The target is a bacterial NADPH-dependent FMN reductase-like domain-containing protein, possibly a single domain of it. The binder, a nanobody, sits on a site formed mainly by the target's C-terminal helix, its N-terminal strand and a neighboring loop.

Target sequence: MERTNNQPVYVVAICGSLRKGSSTHAALQIALAAAKEAGAEVELLELGEYELVFQGSVANESDYPPGVFKLREKVKRAQGILLGSPEYHGSFSGVLKSALDLMGFDEFENKVIGLIGVSGGRMGATNALSMLRTVGTALHAWVVPKDASIPNSSQAFDAEGNLRDPELAARVKAVGKQVTEFAALRNST

Starting nanobody: DVQLVESGGGLVQAGGSLRLSCAASGFTVGDYSMYWGRQAPGKGREWVSFITTDNDFAAYASSVKGRFTISRDNAKNTLYLQMNNLKPEDTALYYCAKIGTLRGRIVVSWGQGTQVTVSS

Modelled complex:
Amino acid sequence: MERTNNQPVYVVAICGSLRKGSSTHAALQIALAAAKEAGAEVELLELGEYELVFQGSVANESDYPPGVFKLREKVKRAQGILLGSPEYHGSFSGVLKSALDLMGFDEFENKVIGLIGVSGGRMGATNALSMLRTVGTALHAWVVPKDASIPNSSQAFDAEGNLRDPELAARVKAVGKQVTEFAALRNST
Amino acid sequence: DVQLVESGGGLVQAGGSLRLSCAASGFTVGDYSMYWGRQAPGKGREWVSFITTDNDFAAYASSVKGRFTISRDNAKNTLYLQMNNLKPEDTALYYCAKIGTLRGRIVVSWGQGTQVTVSS
């Protein structure tokens, strides 16, 4: 006998590049589209729109700009979080790390995280992904085992923002789908 | 049209094994992510194991990792859970579930379950 229940899921993507039209942004849009097709409510968070400051830059917690609290609230409300970054100097971006430093267990504990990395090089973003996995684990989140590394990023996307390699596109979509499905599983009663 | 029928439960001594089956109809098991959950008396539902559509990936709750194995046979349209080294705390109603989408919304469909009782 079948039983059925709706599992509302909100998935946010945090884009670790501030550059308009970045490969990171394009990759995250592909993953979010797959999450939406899987039934999630989705949102891409552009870090430049939040007017963030560095962690520790204020004397009192309440003195942070409103954007910090808006970012925290969006991430806290999410059941799934996609972290996307270019690989810079063998790691993920400083802008993404700065945003993550402003958040903690209140936003990330028991959340489902998916990872997407881009690199201009042929080796891809494997170091950035490894370091992001460490951050997610330290925040007591569950990082899905499948991640996506996009090498040769300047040539990887067509003019419409789609990945040219269909197997790589399927891998990026699988990250978005897995985050959504596992978040729905963990959110079920 | 979608039906999930669990079987293979029963009474088993601690340290023993059981293999649960989930016969599916109205859809193709290989086309959807599937999972096993359980509910112990007086407790909420807990996820046990999850298998993705690509069959290359399965995940397990920490309490069962290394003891339980999820699999499926697309020819028989059946999902399995092999449970080894069973403990009394594994006693629960076990149910399989399908994760799908209907009209743009996540829909989880599950069966009635099969009882597993592990005696000490």
């Amino acid at each position: 006998m079948e039983r059925t229940n709706n599992q509302p899921v909100y998935v946010v993507a945090i884009c670790g590049s501030l550059r308009k039209g970045s490969s990171t942004h394009a990759a995250l849009q592909i993953a979010l589209a797959a999450a939406k097709e899987a039934g999630a409510e989705v949102e891409l968070l552009e870090l430049g729109e939040y007017e963030l400051v560095f962690q520790g830059s204020v004397a009192n917690e309440s003195d942070y700009p409103p954007g910090v609290f808006k970012l925290r609230e969006k991430v806290k409300r999410a059941q799934g979080i996609l972290l996307g970054s270019p690989e810079y100097h063998g790691s993920f971006s400083g802008v993404l790390k700065s945003a993550l430093d402003l958040m903690g267990f209140d936003e990330f504990e028991n959340k489902v995280i998916g990872l997407i990395g881009v690199s201009g090089g042929r080796m891809g973003a494997t170091n950035a992904l490894s370091m992001l996995r460490t951050v997610g684990t330290a925040l007591h989140a569950w990082v899905v085992p499948k991640d996506a590394s996009i090498p040769n990023s300047s040539q990887a996307f067509d003019a419409e923002g789609n990945l040219r390699d269909p197997e790589l596109a399927a891998r990026v979509k699988a990250v978005g789908k897995q985050v959504t499905e596992f978040a729905a599983l963990r959110n079920s009663t | 049209d979608v039906q999930l029928v669990e079987s293979g439960g029963g009474l088993v001594q601690a340290g023993g094994s059981l293999r649960l089956s989930c016969a599916a109809s109205g859809f193709t098991v290989g086309d959807y992510s599937m999972y096993w959950g359980r509910q112990a008396p007086g407790k909420g539902r807990e996820w046990v194991s999850f298998i993705t559509t690509d069959n290359d990936f399965a995940a397990y709750a920490s309490s069962v990792k290394g003891r339980f194995t999820i699999s499926r046979d697309n020819a028989k349209n059946t999902l399995y859970l092999q449970m080894n080294n069973l403990k009394p705390e594994d006693t629960a109603l076990y149910y399989c579930a399908k994760i799908g989408t209907l009209r743009g919304r996540i829909v989880v469909s599950w069966g009635q379950g099969t009882q597993v009782t592990v005696s000490s």

All structures and outcomes here come from computation, and none reflects a measured affinity. Residues are numbered sequentially along each chain, without an antibody numbering scheme.

At the start, the binder's CDR3 and the framework just after it pair with the target's N-terminal strand through backbone hydrogen bonds. Binder Ser33, Tyr35, Trp47, Phe50 and Ile99 face the helix around target Glu181, Phe182 and Leu185, while CDR2 reaches the loop at target Pro145 and Lys146. Each design is made from, and compared with, the best so far, called the incumbent.

## Design 1: V108I

What does one extra carbon in CDR3 do?

Prediction: V108I is predicted to boost binding. Like the valine, binder Ile108 makes a backbone hydrogen bond with target Asn5 and rests against Gln7, but it also reaches target Ala184. That added nonpolar contact may explain the gain, although binder Arg45 loses touch with target Thr189. This design becomes the incumbent.

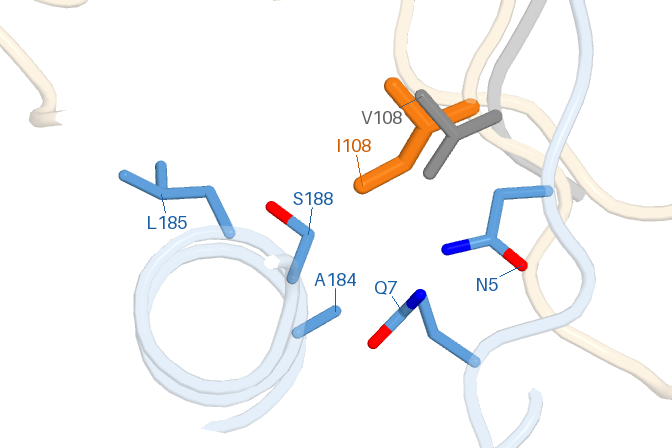
V108I beside target Asn5, Gln7 and Ala184, with the old side chain gray, the new one orange and target residues blue. The close-ups each come from a single predicted structure, whose polar contacts are dashed; the discussion ignores those that don't recur across predictions.

## Design 2: T53R+F57H

How does CDR2 fare with an arginine and a histidine?

Prediction: T53R+F57H is expected to be a far weaker binder. In the incumbent, Thr53 hydrogen-bonds to target Lys177 and Phe57 lies against target Pro145. The variant cannot be placed reliably. Arginine might repel the lysine, and histidine offers the proline less nonpolar surface, but the two effects cannot be separated.

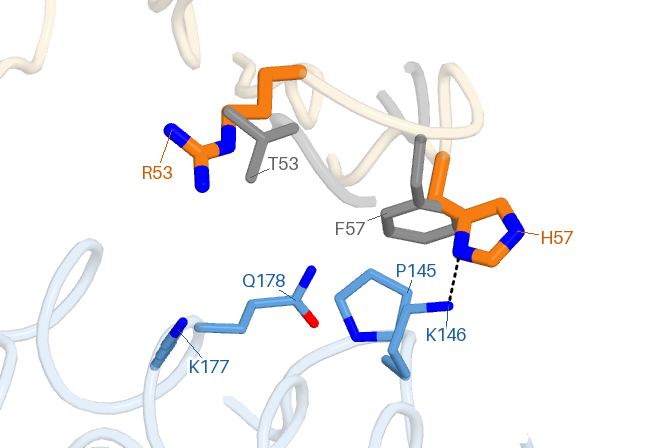
T53R+F57H with target Pro145, Lys146, Lys177 and Gln178.

## Design 3: I106S

What happens when a CDR3 isoleucine becomes small and polar?

Prediction: The calculation strongly disfavors I106S. Binder Ile106 pairs its backbone with target Gln7 and nestles among target Val9, Gly39, Thr180 and Ala184. No trustworthy complex emerges with serine. It could in principle keep the backbone bond, so the likely problem is unfilled space between strand and helix.

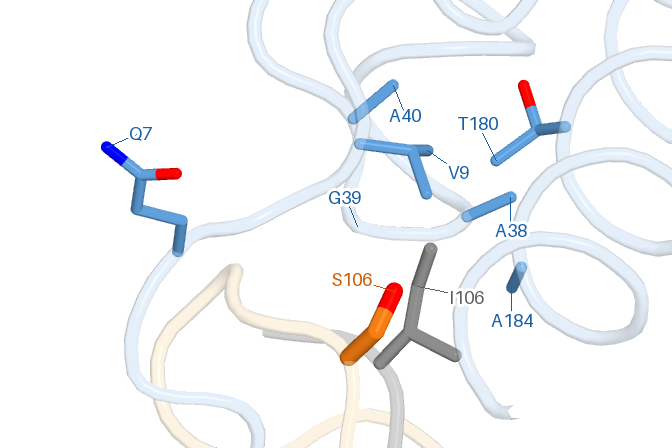
I106S among target Gln7, Val9, Gly39, Thr180 and Ala184.

## Design 4: D54L+I99T

What if CDR2 gives up a charge while CDR3 takes on a hydroxyl?

Prediction: D54L+I99T is predicted to bind much worse. Binder Asp54 forms a salt bridge with target Lys146, and binder Ile99 leans on target Glu181. Leucine cannot make that bridge, and threonine has less surface to offer. The variant's placement is uncertain, and either mutation or both could be responsible.

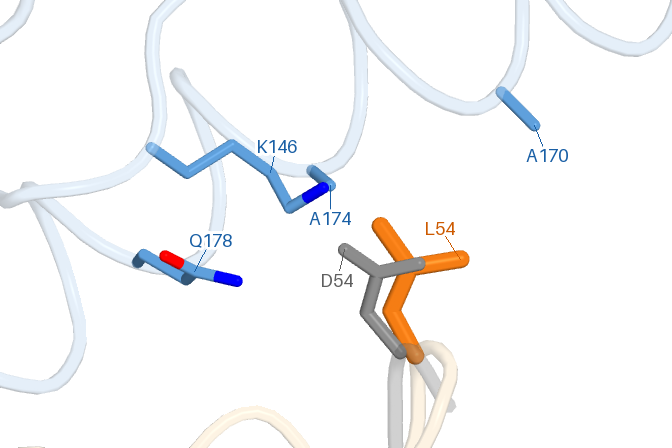
D54L, overlaid on the incumbent's pose, with target Lys146, Ala174 and Gln178.

## Design 5: Y35R

Can arginine stand in for a CDR1 tyrosine?

Prediction: Y35R is predicted to diminish binding sharply. Binder Tyr35 covers target Leu185, whereas the arginine variant finds no dependable binding mode. A flexible, charged side chain is probably a poor substitute for a ring against this hydrophobic part of the helix.

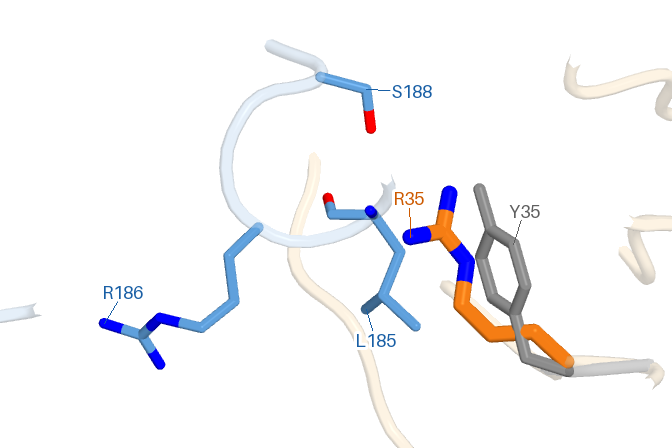
Y35R, overlaid on the incumbent's pose, with target Leu185, Arg186 and Ser188.

## Design 6: S33R

How does arginine do opposite a target glutamate?

Prediction: S33R is heavily disfavored by the calculation. Binder Ser33 hydrogen-bonds to target Glu181, so a salt bridge might seem within reach, yet no reliable complex results. Arginine may simply be too long for a gap that serine already spans. The incumbent still carries only V108I.

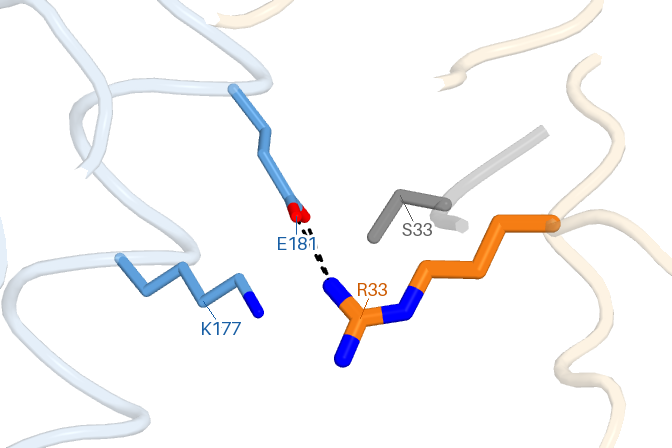
S33R with target Lys177 and Glu181.

## Design 7: T53W

What does a large aromatic ring do at binder position 53?

Prediction: T53W is expected to be a stronger binder. Threonine's hydrogen bond to target Lys177 gives way to a tryptophan lying across target Ala174, Lys177, Gln178 and Glu181. Long polar side chains have nonpolar stems, and covering them plausibly helps.

The surroundings shift too. Binder Asp56 takes over from Asp54 in the salt bridge to target Lys146, binder Thr101 settles against target Ala38, and binder Ile108 loses its backbone bond to target Asn5 and its packing against Ala184. T53W is carried forward.

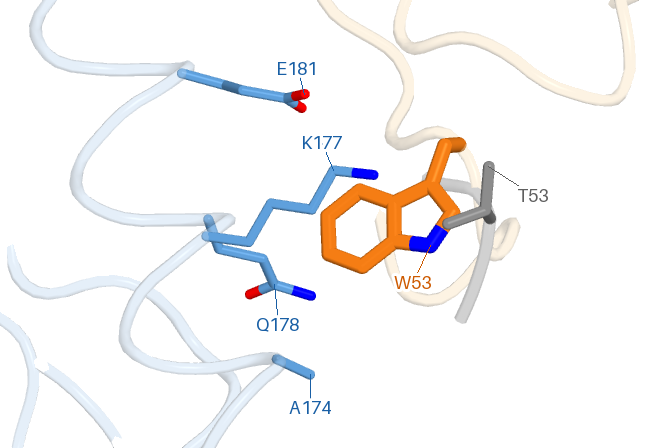
T53W with target Ala174, Lys177, Gln178 and Glu181.

## Design 8: I108A

Does it matter if binder position 108 shrinks to alanine?

Prediction: I108A is predicted to bind far worse. In this incumbent, Ile108 only grazes target Arg3, Thr4, Asn5, Ala184 and Ser188, so its contacts hardly explain so large a drop. The alanine variant has no credible placement. Bulk here may help seat CDR3 between strand and helix, which also fits isoleucine's advantage over valine.

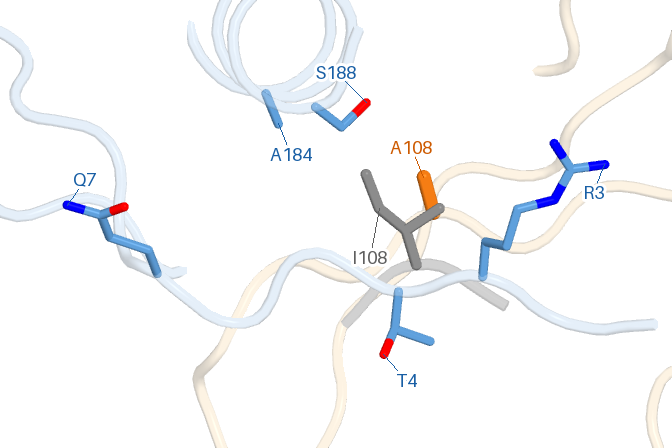
I108A with target Arg3, Thr4, Gln7, Ala184 and Ser188.

## Design 9: W53V

How does a compact hydrophobic residue compare with tryptophan?

Prediction: With W53V, the nanobody is expected to be a weaker binder. Binder Trp53 spreads along the helix, while valine just brushes target Lys177. Binder Phe50, Ile106 and Ile108 pick up helix contacts, but these apparently do not make up for the lost coverage. Tryptophan stays.

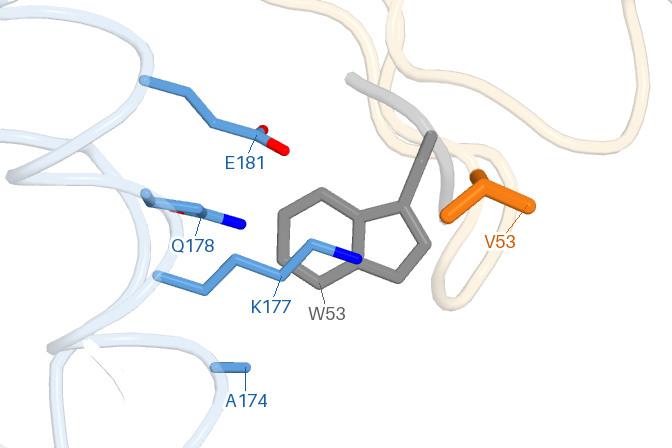
W53V with target Ala174, Lys177, Gln178 and Glu181.

## Design 10: D56I

What follows from swapping a CDR2 aspartate for isoleucine?

Prediction: D56I is predicted to diminish binding. Binder Asp56 makes a salt bridge with target Lys146 and a hydrogen bond to target Gln178. Isoleucine can form neither and scarcely reaches the lysine. Binder Ile108 and Trp110 regain backbone bonds to the target strand, but the missing polar partnerships seem to count for more.

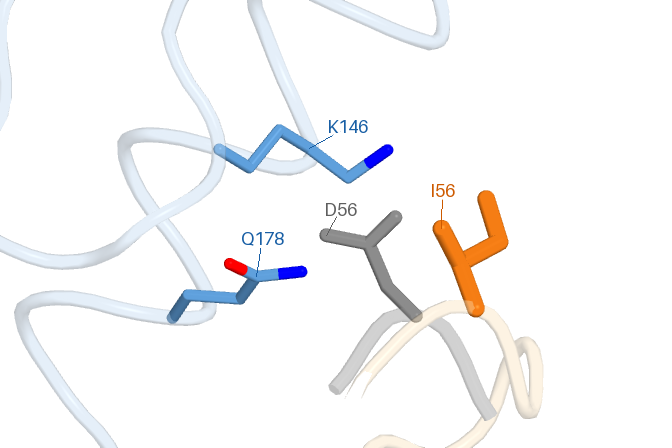
D56I with target Lys146 and Gln178.

## Design 11: T52S+L102S

What is the effect of one serine in CDR2 and another in CDR3?

Prediction: The calculation favors T52S+L102S. Binder Thr52 presses against target Gln178, which Ser52 only skims, and binder position 102 has no lasting target contact with either side chain. Elsewhere, binder Ile108 and Trp110 recover backbone bonds with target Asn5 and Arg3, while binder Trp53 loses contact with target Glu181.

Better strand pairing may contribute, though the same bonds do not rescue D56I. Neither mutation can be credited alone, and both join the incumbent.

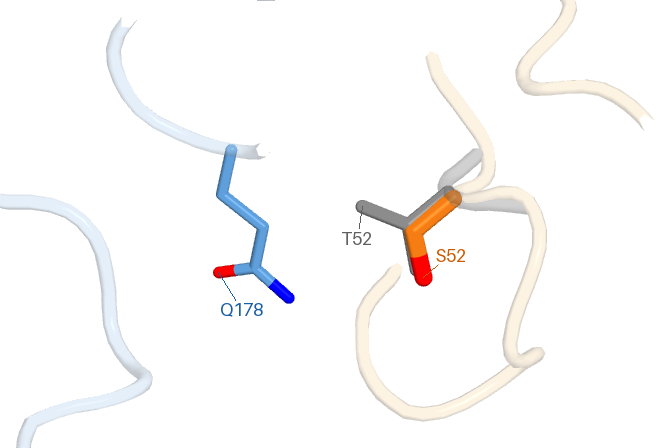
T52S beside target Gln178.

## Design 12: Y35F

What changes when the CDR1 tyrosine has its hydroxyl removed?

Prediction: Y35F is predicted to leave binding about the same. Binder Phe35 still covers target Leu185 but lacks tyrosine's hydrogen bond to target Ser188. Taken with Y35R, this suggests that the ring matters more than the hydroxyl. The incumbent keeps Tyr35.

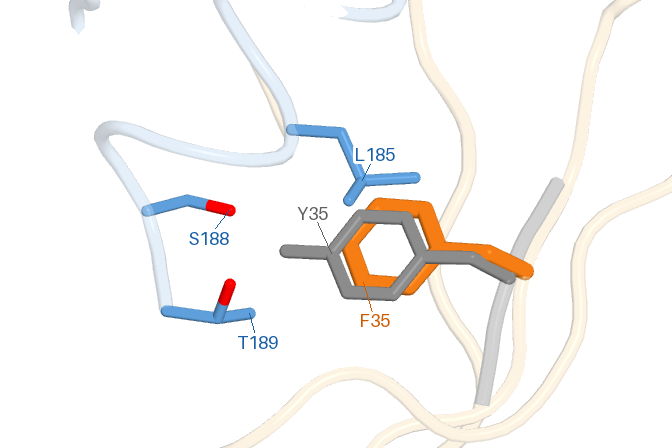
Y35F with target Leu185, Ser188 and Thr189.

## Design 13: W53H

How does a smaller, more polar ring suit binder position 53?

Prediction: W53H is expected to be a much weaker binder. Histidine touches and hydrogen-bonds to target Lys177 but gives up tryptophan's contacts with target Ala174 and Gln178. Threonine, valine and histidine all trail tryptophan, which points to broad coverage as more useful here than a single hydrogen bond.

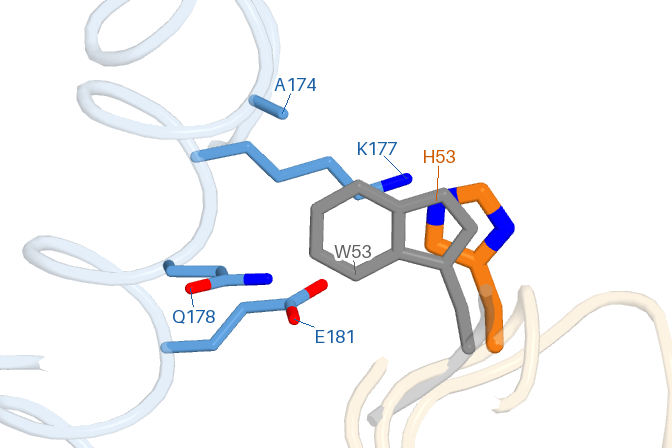
W53H with target Ala174, Lys177, Gln178 and Glu181.

## Design 14: D54M

What does methionine do in place of binder Asp54?

Prediction: D54M is strongly disfavored by the calculation. Asp54 now makes only glancing contact with target Lys146, Ala174 and Gln178, and methionine merely grazes Ala174. The larger changes are nearby: binder Trp53 comes away from target Ala174 and Gln178, and binder Asp56 no longer rests against target Lys146. Asp54 may therefore help hold CDR2 in shape for its neighbors.

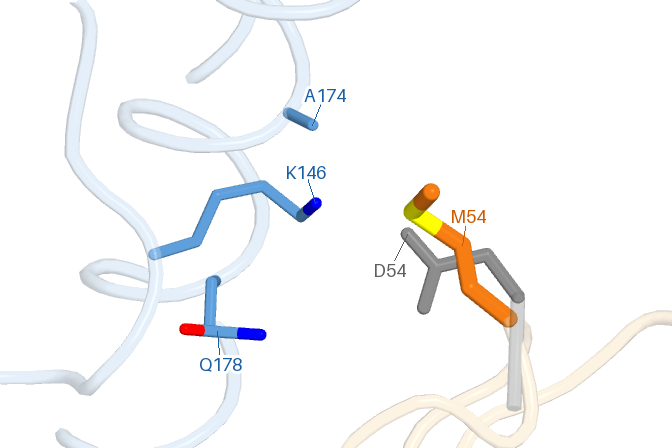
D54M with target Lys146, Ala174 and Gln178.

## Design 15: A58I

What comes of enlarging a CDR2 alanine to isoleucine?

Prediction: A58I is predicted to bind better. Neither side chain at binder position 58 keeps up any contact with the target, but binder Asp54 gains a hydrogen bond to target Gln178. The effect is presumably indirect, perhaps through the positioning of CDR2. This design becomes the incumbent.

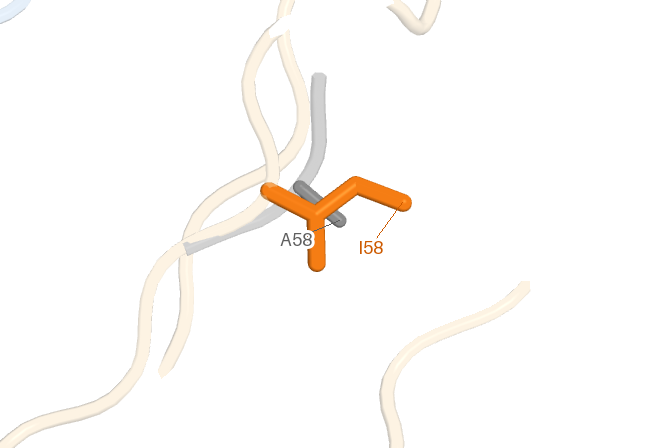
A58I, with no target residue near enough to be drawn.

## Design 16: R103G

Does replacing a CDR3 arginine with glycine make a difference?

Prediction: R103G leaves predicted binding essentially unchanged. Binder position 103 does not steadily engage the target in either form. A new contact between binder Gln112 and target Arg3 brings no evident benefit, and the incumbent stands.

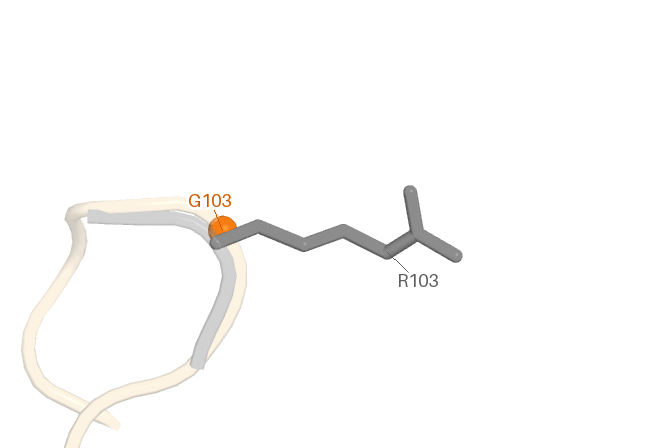
R103G, with no target residue close enough to show.

## The final incumbent

The best overall is design 15, which carries T52S+T53W+A58I+L102S+V108I. It is predicted to bind far better than the starting nanobody, and its interface is modelled with confidence.

Final sequence: DVQLVESGGGLVQAGGSLRLSCAASGFTVGDYSMYWGRQAPGKGREWVSFISWDNDFIAYASSVKGRFTISRDNAKNTLYLQMNNLKPEDTALYYCAKIGTSRGRIVISWGQGTQVTVSS

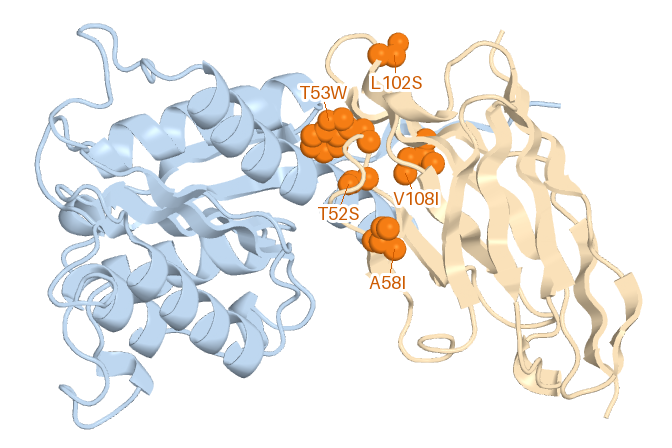
The whole final complex, with the target pale blue, the binder pale orange and side chains that differ from the start as orange spheres.

## What this target wants

Along the target's N-terminal strand, the predictions favor backbone pairing through binder Ile106, Ile108 and Trp110. They prefer sizeable aliphatic side chains at 106 and 108, where strand meets helix.

On the helix, they favor aromatic cover: binder Trp53 over target Ala174, Lys177 and Gln178, and tyrosine or phenylalanine at binder position 35 over target Leu185. Opposite target Glu181, the small, hydrogen-bonding binder Ser33 is preferred to arginine. Binder Trp47, Phe50 and Phe57 surround target Phe182 in the model, though none is tested alone.

Near target Lys146 and Gln178, the predictions favor aspartates at binder positions 54 and 56. They also reward binder Ile58 and the Ser52 and Ser102 pair, despite little or no direct target contact.

The changes they disfavor in the binder are arginine at 33 or 35, a smaller residue in place of Trp53, hydrophobic replacements for Asp54 or Asp56, and small side chains at 106 or 108.